A loop leucine lay at the centre of the site on the target, a Micrococcaceae protein containing an integration host factor-like helix-two turn-helix domain. All three binding loops (CDRs) of the starting nanobody touched it. The structures and outcomes below were predicted by computation, and none was tested experimentally.

Target sequence: MALRELTQTERDTARQKALAARAERAEVKKGFGAGTLSFQQVLAAADSSEAVARLKTLELLESLPGVGRVTATRILEELHVSINRRLGGLGVKQRRALVARLAELG

Starting nanobody: EVQLVESGGGLVQPGRSLTLSCAASGFTISGIFMGWYRQAPGKQRELVAAIFGSVKIYADSVKGRFTISRDNAKNSIYLQMNSLRPEDTALYYCAAEKSSLVTVTPYWGQGTQVTVSS

Co-folded model of the target and the binder:
């Protein structure tokens, strides 16, 4: 329930922000999956961009060739990271564990 | 051969602006994580700004003052530096950061000096 209706300008701004956020997340997943963006670079982007910070870790892992939902879930379970955890919510220890685990894939 | 050539540095008064340019050759910058770093004497090299696709990253100290951009047709990145302060004085490096899944191999230019002084 909204107490007041959004103005046209407010609706346009929200739509542009949502579109930009989706584009940023898509570009990050594409770069990571193609090997042109490392996990550390993804984390740097997440630290600077709210849109990237909200990308689910599971979705990022699924961007990798040969890593589907089952494998991505298994990786997160091994590291005690919730399947719903967004990149911005990864603690220092979890970031380090993911770096180490991803090094085993490559 | 990969080369990055920075230009646009100089001596400016506080509050003024500079635009740094970095022309890349030997590779196409589209799809590459590109960045500007700086190093003041006696300090570690630090990230100033980076760009990947539409994603832009800024150090907290430069947010709102500096803008990174890319021109794929000129195979170049730029750093617009506004409201310059003495603490922005440093050697500024362009970097192309080639990556694997968990490693980053930076390729550096030779740097361009920015000095902000009265």
């Amino acid at each position: 329930m909204a107490l007041r209706e959004l103005t046209q300008t407010e609706r346009d701004t929200a739509r542009q922000k949502a579109l930009a956020a989706r584009a940023e997340r898509a570009e990050v997943k594409k770069g990571f999956g193609a090997g042109t963006l490392s996990f550390q670079q993804v984390l740097a982007a997440a630290d600077s961009s709210e849109a990237v910070a909200r990308l689910k870790t599971l979705e990022l892992l699924e961007s990798l060739p040969g890593v589907g939902r089952v494998t991505a879930t298994r990786i997160l379970e091994e590291l005690h990271v919730s399947i719903n955890r967004r990149l911005g919510g990864l603690g220092v220890k979890q970031r380090r564990a993911l770096v180490a685990r991803l090094a085993e894939l490559g | 051969e990969v080369q990055l050539v920075e230009s646009g540095g100089g001596l400016v008064q506080p509050g003024r602006s500079l635009t740094l340019s970095c022309a890349a050759s030997g590779f196409t910058i589209s799809g590459i994580f590109m960045g500007w770093y700086r190093q003041a004497p006696g300090k570690q090299r630090e990230l100033v700004a980076a760009i990947f696709g539409s994603v832009k990253i800024y150090a907290d100290s430069v947010k709102g003052r500096f803008t990174i951009s890319r021109d794929n047709a000129k195979n170049s990145i730029y750093l617009q530096m506004n409201s310059l302060r003495p603490e922005d004085t440093a050697l500024y490096y362009c970097a192309a950061e080639k990556s694997s899944l968990v490693t980053v191999t930076p390729y550096w230019g030779q740097g361009t000096q920015v000095t902000v002084s009265s």

With each chain numbered sequentially, that leucine was target L37, surrounded by binder F33, F52 and S99. CDR2 also spanned target helices from E24 to S48, while L101 and V102 of CDR3 occupied a hydrophobic patch. Each mutant was made from the best design so far, called the reference.

## Mutant 1: F33L and Y58G

The sequence containing F33L and Y58G was predicted to bind more loosely than the starting design. In CDR1, L33 still lay against target L37 and Q41, and in CDR2, G58 kept the backbone hydrogen bond to target S48. Neighbouring binder I57, however, lost contact with S48. Removing either aromatic ring could have caused the decline.

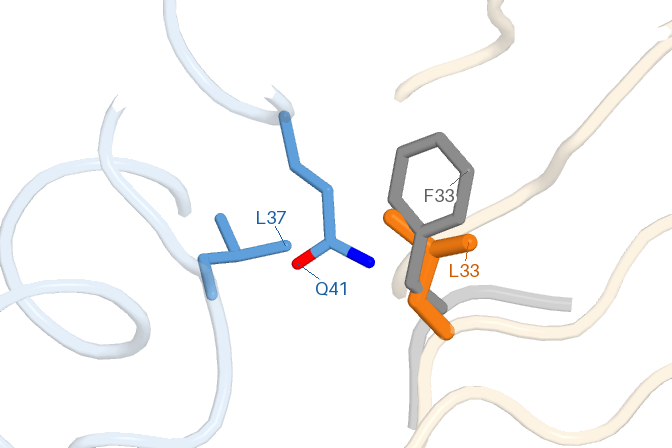
F33L is shown with the old side chain in gray, the new one in orange, and target L37 and Q41 in blue. Here and below, any dashes link polar atoms that lie close in one sampled model; the text counts only contacts that most of the models share.

## Mutant 2: F52Y

Carrying F52Y, the nanobody was predicted to be a stronger binder than the reference. F52 in CDR2 had rested on target G31 and L37. Tyrosine gave up the G31 contact but stayed on L37 and formed a hydrogen bond to target T36. The added hydroxyl probably let one residue serve both a polar and a nonpolar partner. F52Y was carried forward.

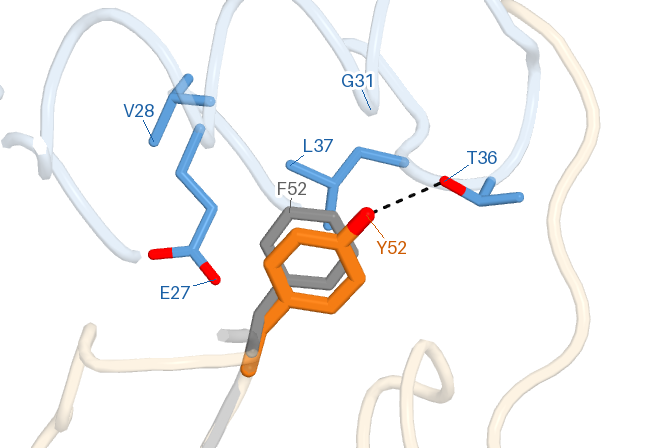
F52Y is shown with target G31, T36 and L37.

## Mutant 3: G31R and L101F

Introducing G31R and L101F greatly lowered the predicted affinity. Binder R31, like the glycine before it, only grazed target T36. Binder L101 had nestled among target F32, L64 and L102. Phenylalanine kept the backbone hydrogen bond to target F39 but traded L64 for L105 and G106, and binder V102 lost target V99. The ring may have fitted this patch poorly, although the arginine could have contributed.

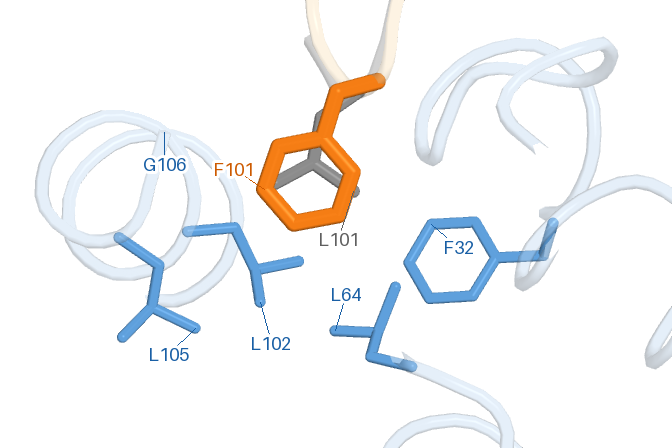
L101F is shown among target F32, L64, L102, L105 and G106.

## Mutant 4: Y52L

Y52L appeared to leave the computed affinity far lower. Tyrosine had bonded to target T36 and covered L37, whereas the leucine mutant could not be placed reliably on the target. Leucine has neither the hydroxyl nor the flat ring, which suggested that hydrophobicity alone was insufficient here.

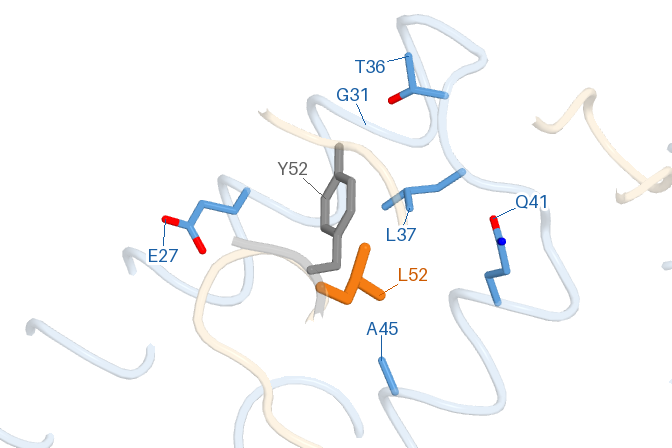
Y52L is shown near target T36, L37 and Q41.

## Mutant 5: S99H

With S99H, the binder was severely impaired in predicted binding. S99 in CDR3 had contacted target L37 and S38 and hydrogen-bonded to Q41. Histidine preserved these interactions, added contact with T36 and Q41, and bonded to the T36 backbone. The contacts did not explain the loss, though a bulky polar ring may have been costly to accommodate so close to the target loop.

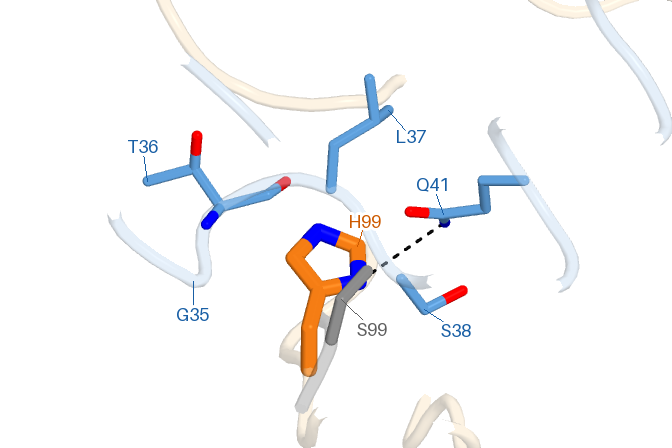
S99H is shown beside target T36, L37, S38 and Q41.

## Mutant 6: G31L and S100L

The sequence containing G31L and S100L was modelled as binding much more loosely, and its position on the target was uncertain. Binder G31 had only skirted target T36, as S100 had target G35, L37 and S38. Since little direct contact was at stake, the leucines may have crowded the interface edge or disturbed the binder's own loops.

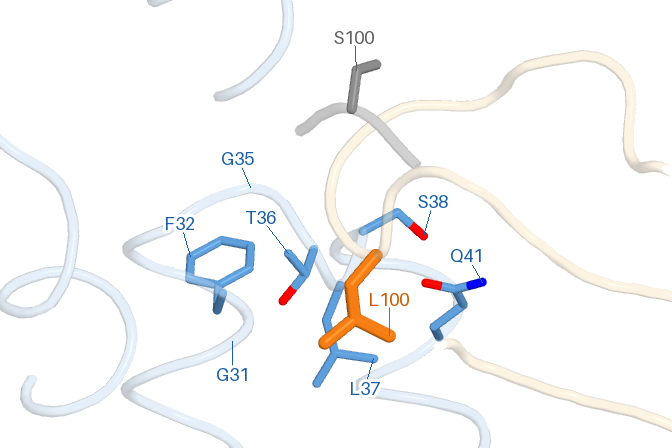
S100L is shown near target G35, L37 and S38, with the mutant laid onto the reference pose.

## Mutant 7: F33W and Y58R

Carrying F33W and Y58R, the nanobody was expected to be a weaker binder than the reference. The larger W33 ring reached the same target residues as phenylalanine, L37 and Q41. R58 lost the backbone hydrogen bond to target S48 and hardly met that residue. The lost bond was a plausible cause, but neither mutation was examined alone.

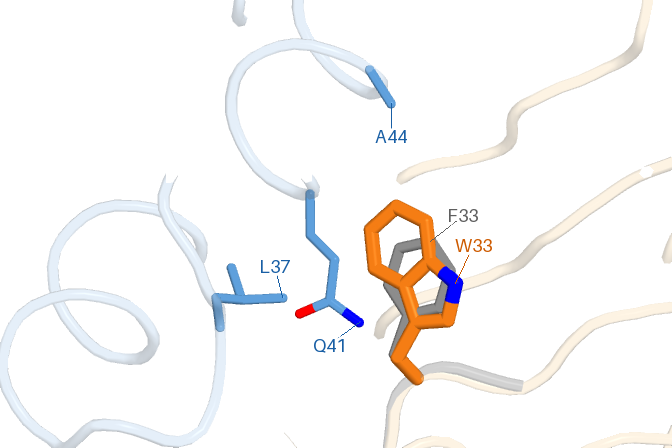
F33W is shown with target L37, Q41 and A44.

## Mutant 8: Y52L and V55R

Introducing Y52L and V55R into CDR2 sharply reduced the predicted affinity. Y52 had engaged target T36 and L37, and V55 had lain against target E24 and A45, but the mutant gave no dependable binding geometry. Y52L alone had behaved similarly, so an arginine near acidic E24 evidently offered no rescue.

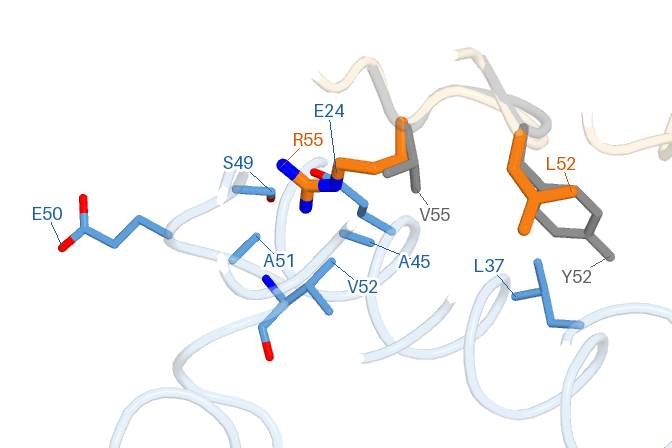
Y52L and V55R are superimposed on the reference pose, near target E24, L37 and A45.

## Mutant 9: G31H and V102F

G31H and V102F seemed to leave the modelled affinity lower. Binder H31 remained at the fringe of target T36. F102 kept valine's contacts with target V99, L102 and A103 and added F39, but lost the backbone hydrogen bond to Q40. Adjacent binder L101 also lost target L64 and L102, suggesting that the ring had unseated its neighbour.

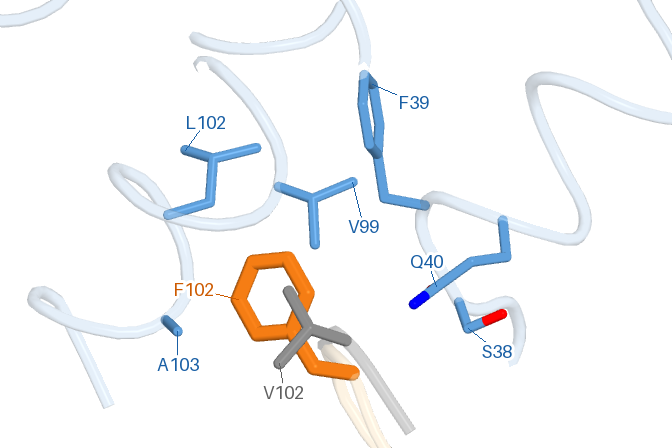
V102F is shown among target F39, Q40, V99, L102 and A103.

## Mutant 10: V55Q

With V55Q, predicted binding was greatly impaired relative to the reference. Valine had sat against target E24 and A45, while the glutamine mutant had no trustworthy placement. This single mutation suggested that position 55 needed a branched nonpolar side chain, despite its charged neighbour.

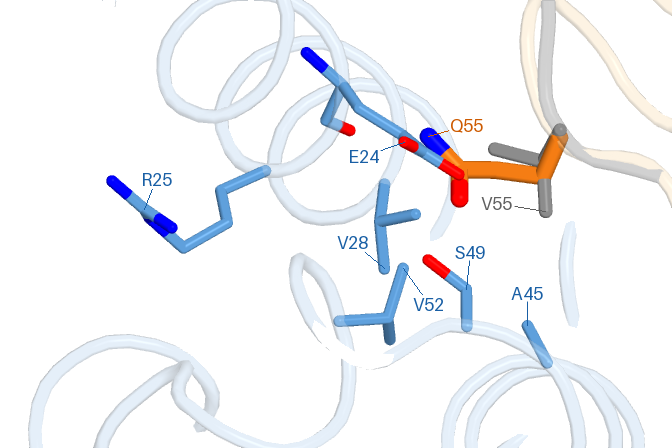
V55Q is overlaid on the reference pose, near target E24, V28 and A45.

## Mutant 11: K56L and S99A

The sequence containing K56L and S99A was predicted to bind more tightly. Position 56 in CDR2 only brushed target S48 before and after. A99 gave up serine's hydrogen bond to target Q41 but fitted against T36 as well as L37 and S38, and binder E97 gained a backbone hydrogen bond to Q41. A methyl group may have suited this close approach, though K56L could have shared the credit. Both mutations entered the reference.

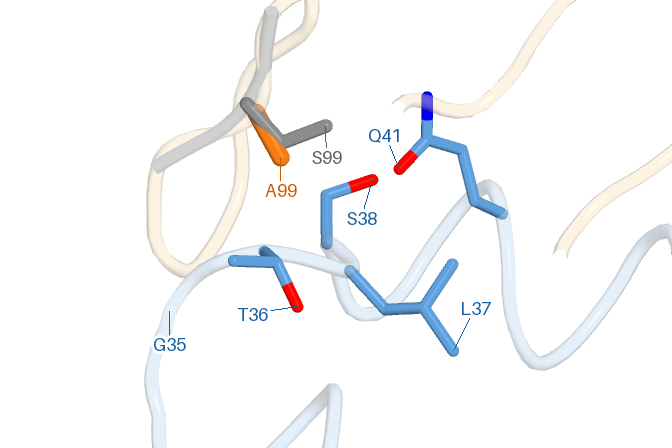
S99A is shown beside target T36, L37, S38 and Q41.

## Mutant 12: Y52F

Carrying the reversion Y52F, the nanobody was computed to be a weaker binder than the new reference. The ring stayed on target L37 but lost the G31 contact and the T36 hydrogen bond, and binder E97 lost its backbone bond to target Q41. Because only the hydroxyl had been removed, the result supported its role in the earlier gain.

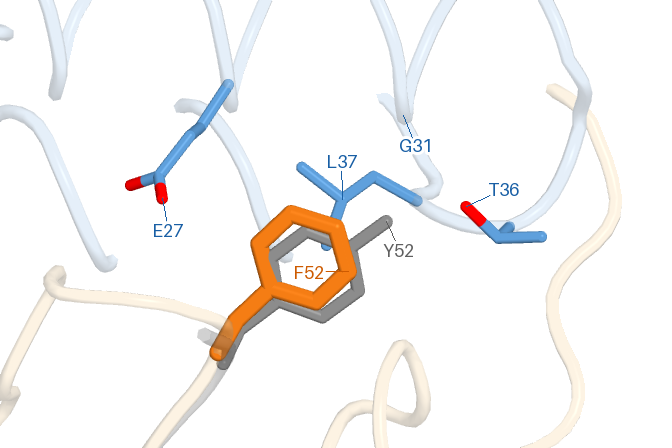
Y52F is shown with target G31, T36 and L37.

## Mutant 13: S54H and V55I

Introducing S54H and V55I kept the predicted affinity about the same. H54 in CDR2 retained the backbone hydrogen bond to target E27 but lost the one made by serine's side chain. I55 stayed on target E24 and extended to V28. The effects may have cancelled, or both may have been small. The reference was not replaced.

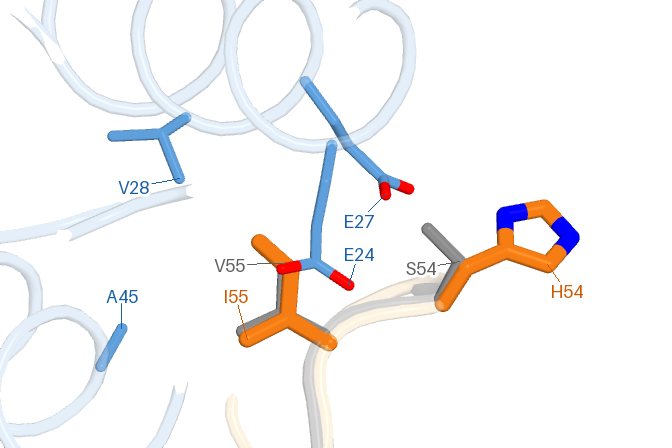
S54H and V55I are shown with target E24, E27 and V28.

## Mutant 14: S100Y and V102L

S100Y and V102L appeared to leave the computed affinity lower. Position 100 remained peripheral, grazing target G35 instead of L37 and S38. The new leucine at binder position 102 preserved valine's contacts, including the backbone bond to target Q40, but binder L101 lost target L102. As with phenylalanine, extra bulk may have disturbed the neighbour, although the tyrosine's share was unresolved.

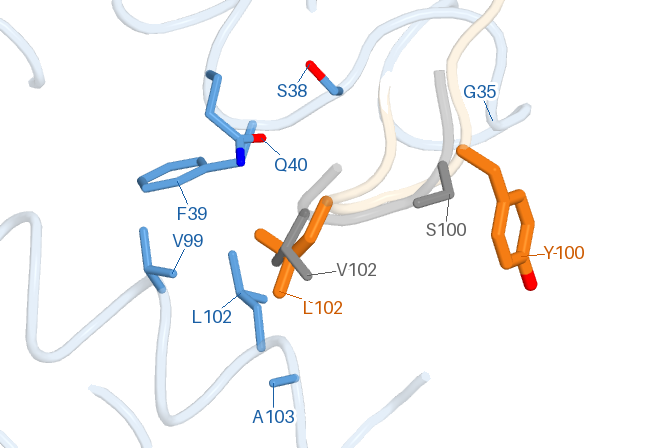
S100Y and V102L are shown with target G35, Q40, V99, L102 and A103.

## Mutant 15: Y52K

With Y52K, the binder was heavily impaired in modelled binding, and no reliable complex emerged. Tyrosine had covered target G31 and L37 while bonding to T36. Lysine can donate hydrogen bonds, but its flexible, charged chain was presumably a poor substitute for a rigid ring on this surface.

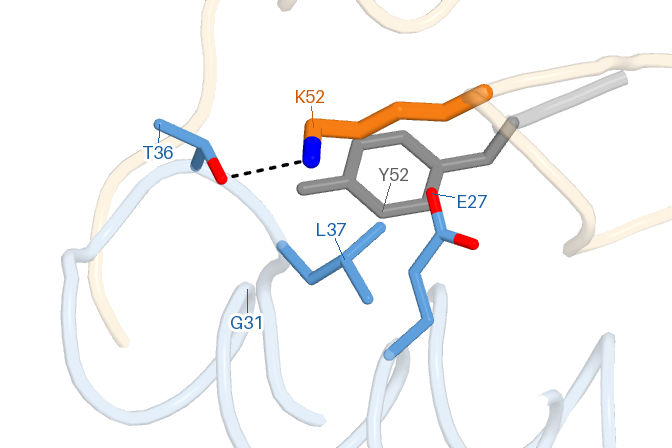
Y52K is shown near target E27, G31, T36 and L37.

## Mutant 16: A99Y and V102H

The sequence containing A99Y and V102H was predicted to bind far more loosely. Y99 added target G35 to alanine's contacts, but H102 left target V99, L102 and A103 for G106 and lost the bond to Q40. Binder L101 lost target F32 and its backbone pairing with F39, and binder E97 lost its backbone bond to Q41. Bulk at 99, polarity at 102, or both apparently dislodged CDR3.

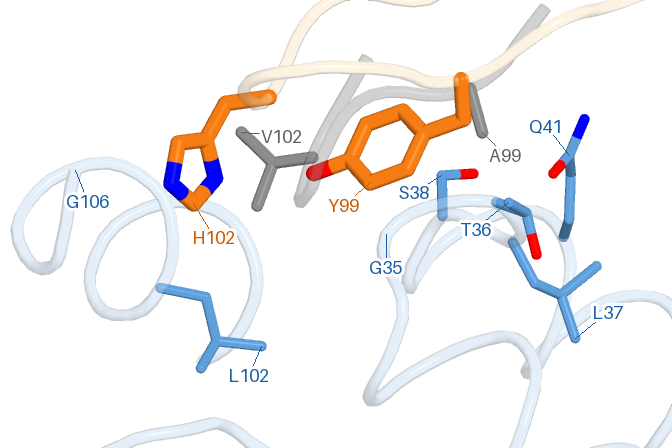
A99Y and V102H are shown with target G35, L37, L102 and G106.

## Mutant 17: Y52F and V55I

Carrying Y52F and V55I, the nanobody was expected to be a weaker binder than the reference. F52 again kept target L37 while losing G31 and the bond to T36. I55 contacted only target E24, as valine had. The missing hydroxyl was probably enough to explain the decline.

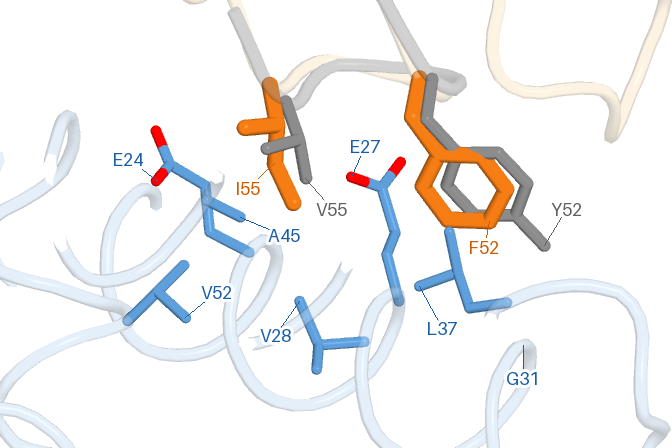
Y52F and V55I are shown with target E24, G31 and L37.

## Mutant 18: I57L and S100G

Introducing I57L and S100G raised the predicted affinity. L57 in CDR2 lay on the same helical surface as isoleucine, formed by target A44, A45 and S48. G100, like serine, scarcely reached target L37 and S38. The unchanged contacts did not explain the gain, which might have reflected a better leucine fit or a more relaxed CDR3 backbone. Both mutations were carried forward.

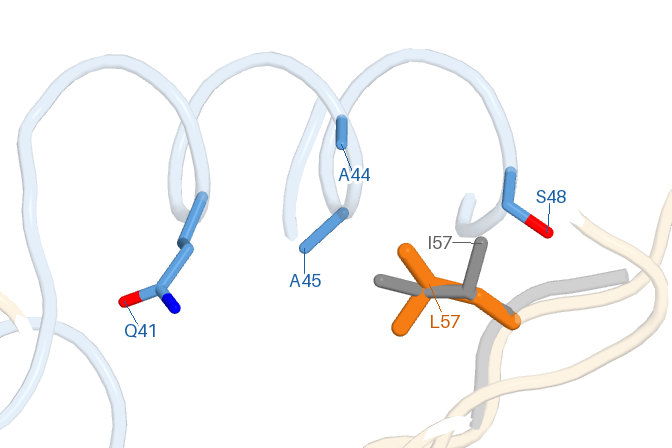
I57L is shown against target A44, A45 and S48.

## Mutant 19: Y52I and L57V

Y52I and L57V seemed to leave the modelled affinity far lower. I52 kept target L37 but lost the T36 bond and reached Q41, A44 and A45, while the shorter V57 retained only target S48. Binder S54 lost its hydrogen bonds to target E27, and binder F33 left L37. The interface appeared to have shifted, and new contacts from binder G31 and V55 did not compensate.

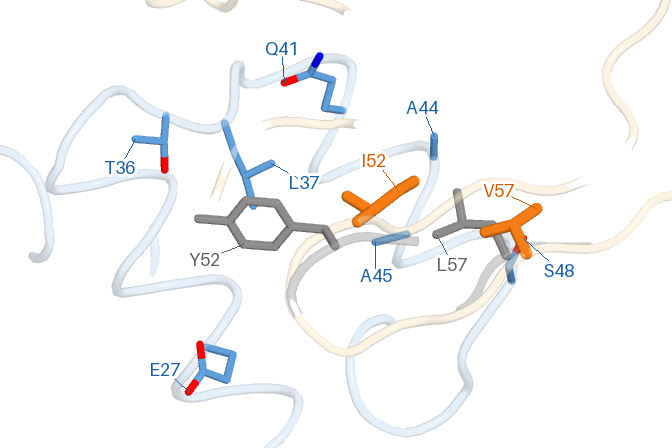
Y52I and L57V are shown with target T36, L37, A44, A45 and S48.

## The final design

The best design was mutant 18, which carried F52Y, K56L, I57L, S99A and S100G. It was predicted to bind far better than the starting nanobody, with a confidently modelled interface.

Final sequence: EVQLVESGGGLVQPGRSLTLSCAASGFTISGIFMGWYRQAPGKQRELVAAIYGSVLLYADSVKGRFTISRDNAKNSIYLQMNSLRPEDTALYYCAAEKAGLVTVTPYWGQGTQVTVSS

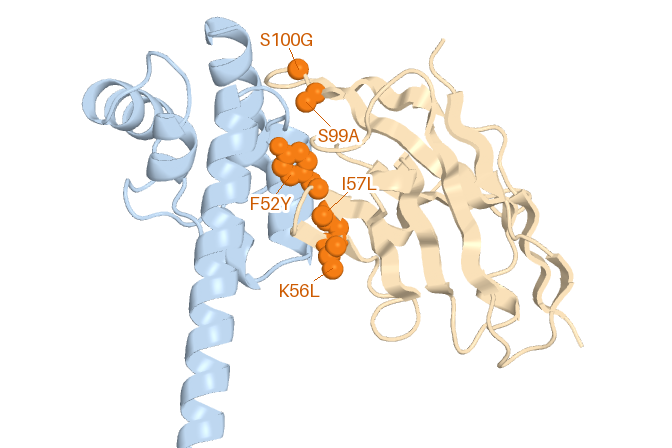
The final complex is shown with the target in pale blue, the binder in pale orange and the side chains that differ from the start as orange spheres.

## What the target favored

At the target's T36 to S38 loop, the predictions favored tyrosine at binder position 52, with its ring on L37 and its hydroxyl bonded to T36, supported by F33 and a small residue at 99. Along the target helices, they favored a branched nonpolar side chain at 55 and leucine at 57, the latter seen only together with glycine at 100. Binder S54, Y58 and E97 supplied hydrogen bonds to target E27, S48 and Q41. In the hydrophobic patch, binder L101 and V102 combined aliphatic packing with backbone bonds to target F39 and Q40.

The clearest changes to avoid were a nonaromatic residue at 52, glutamine at 55 and histidine at 99. On the less direct evidence of paired mutations, the predictions also disfavored replacing F33 or Y58 and adding bulk at binder positions 31 and 100 to 102.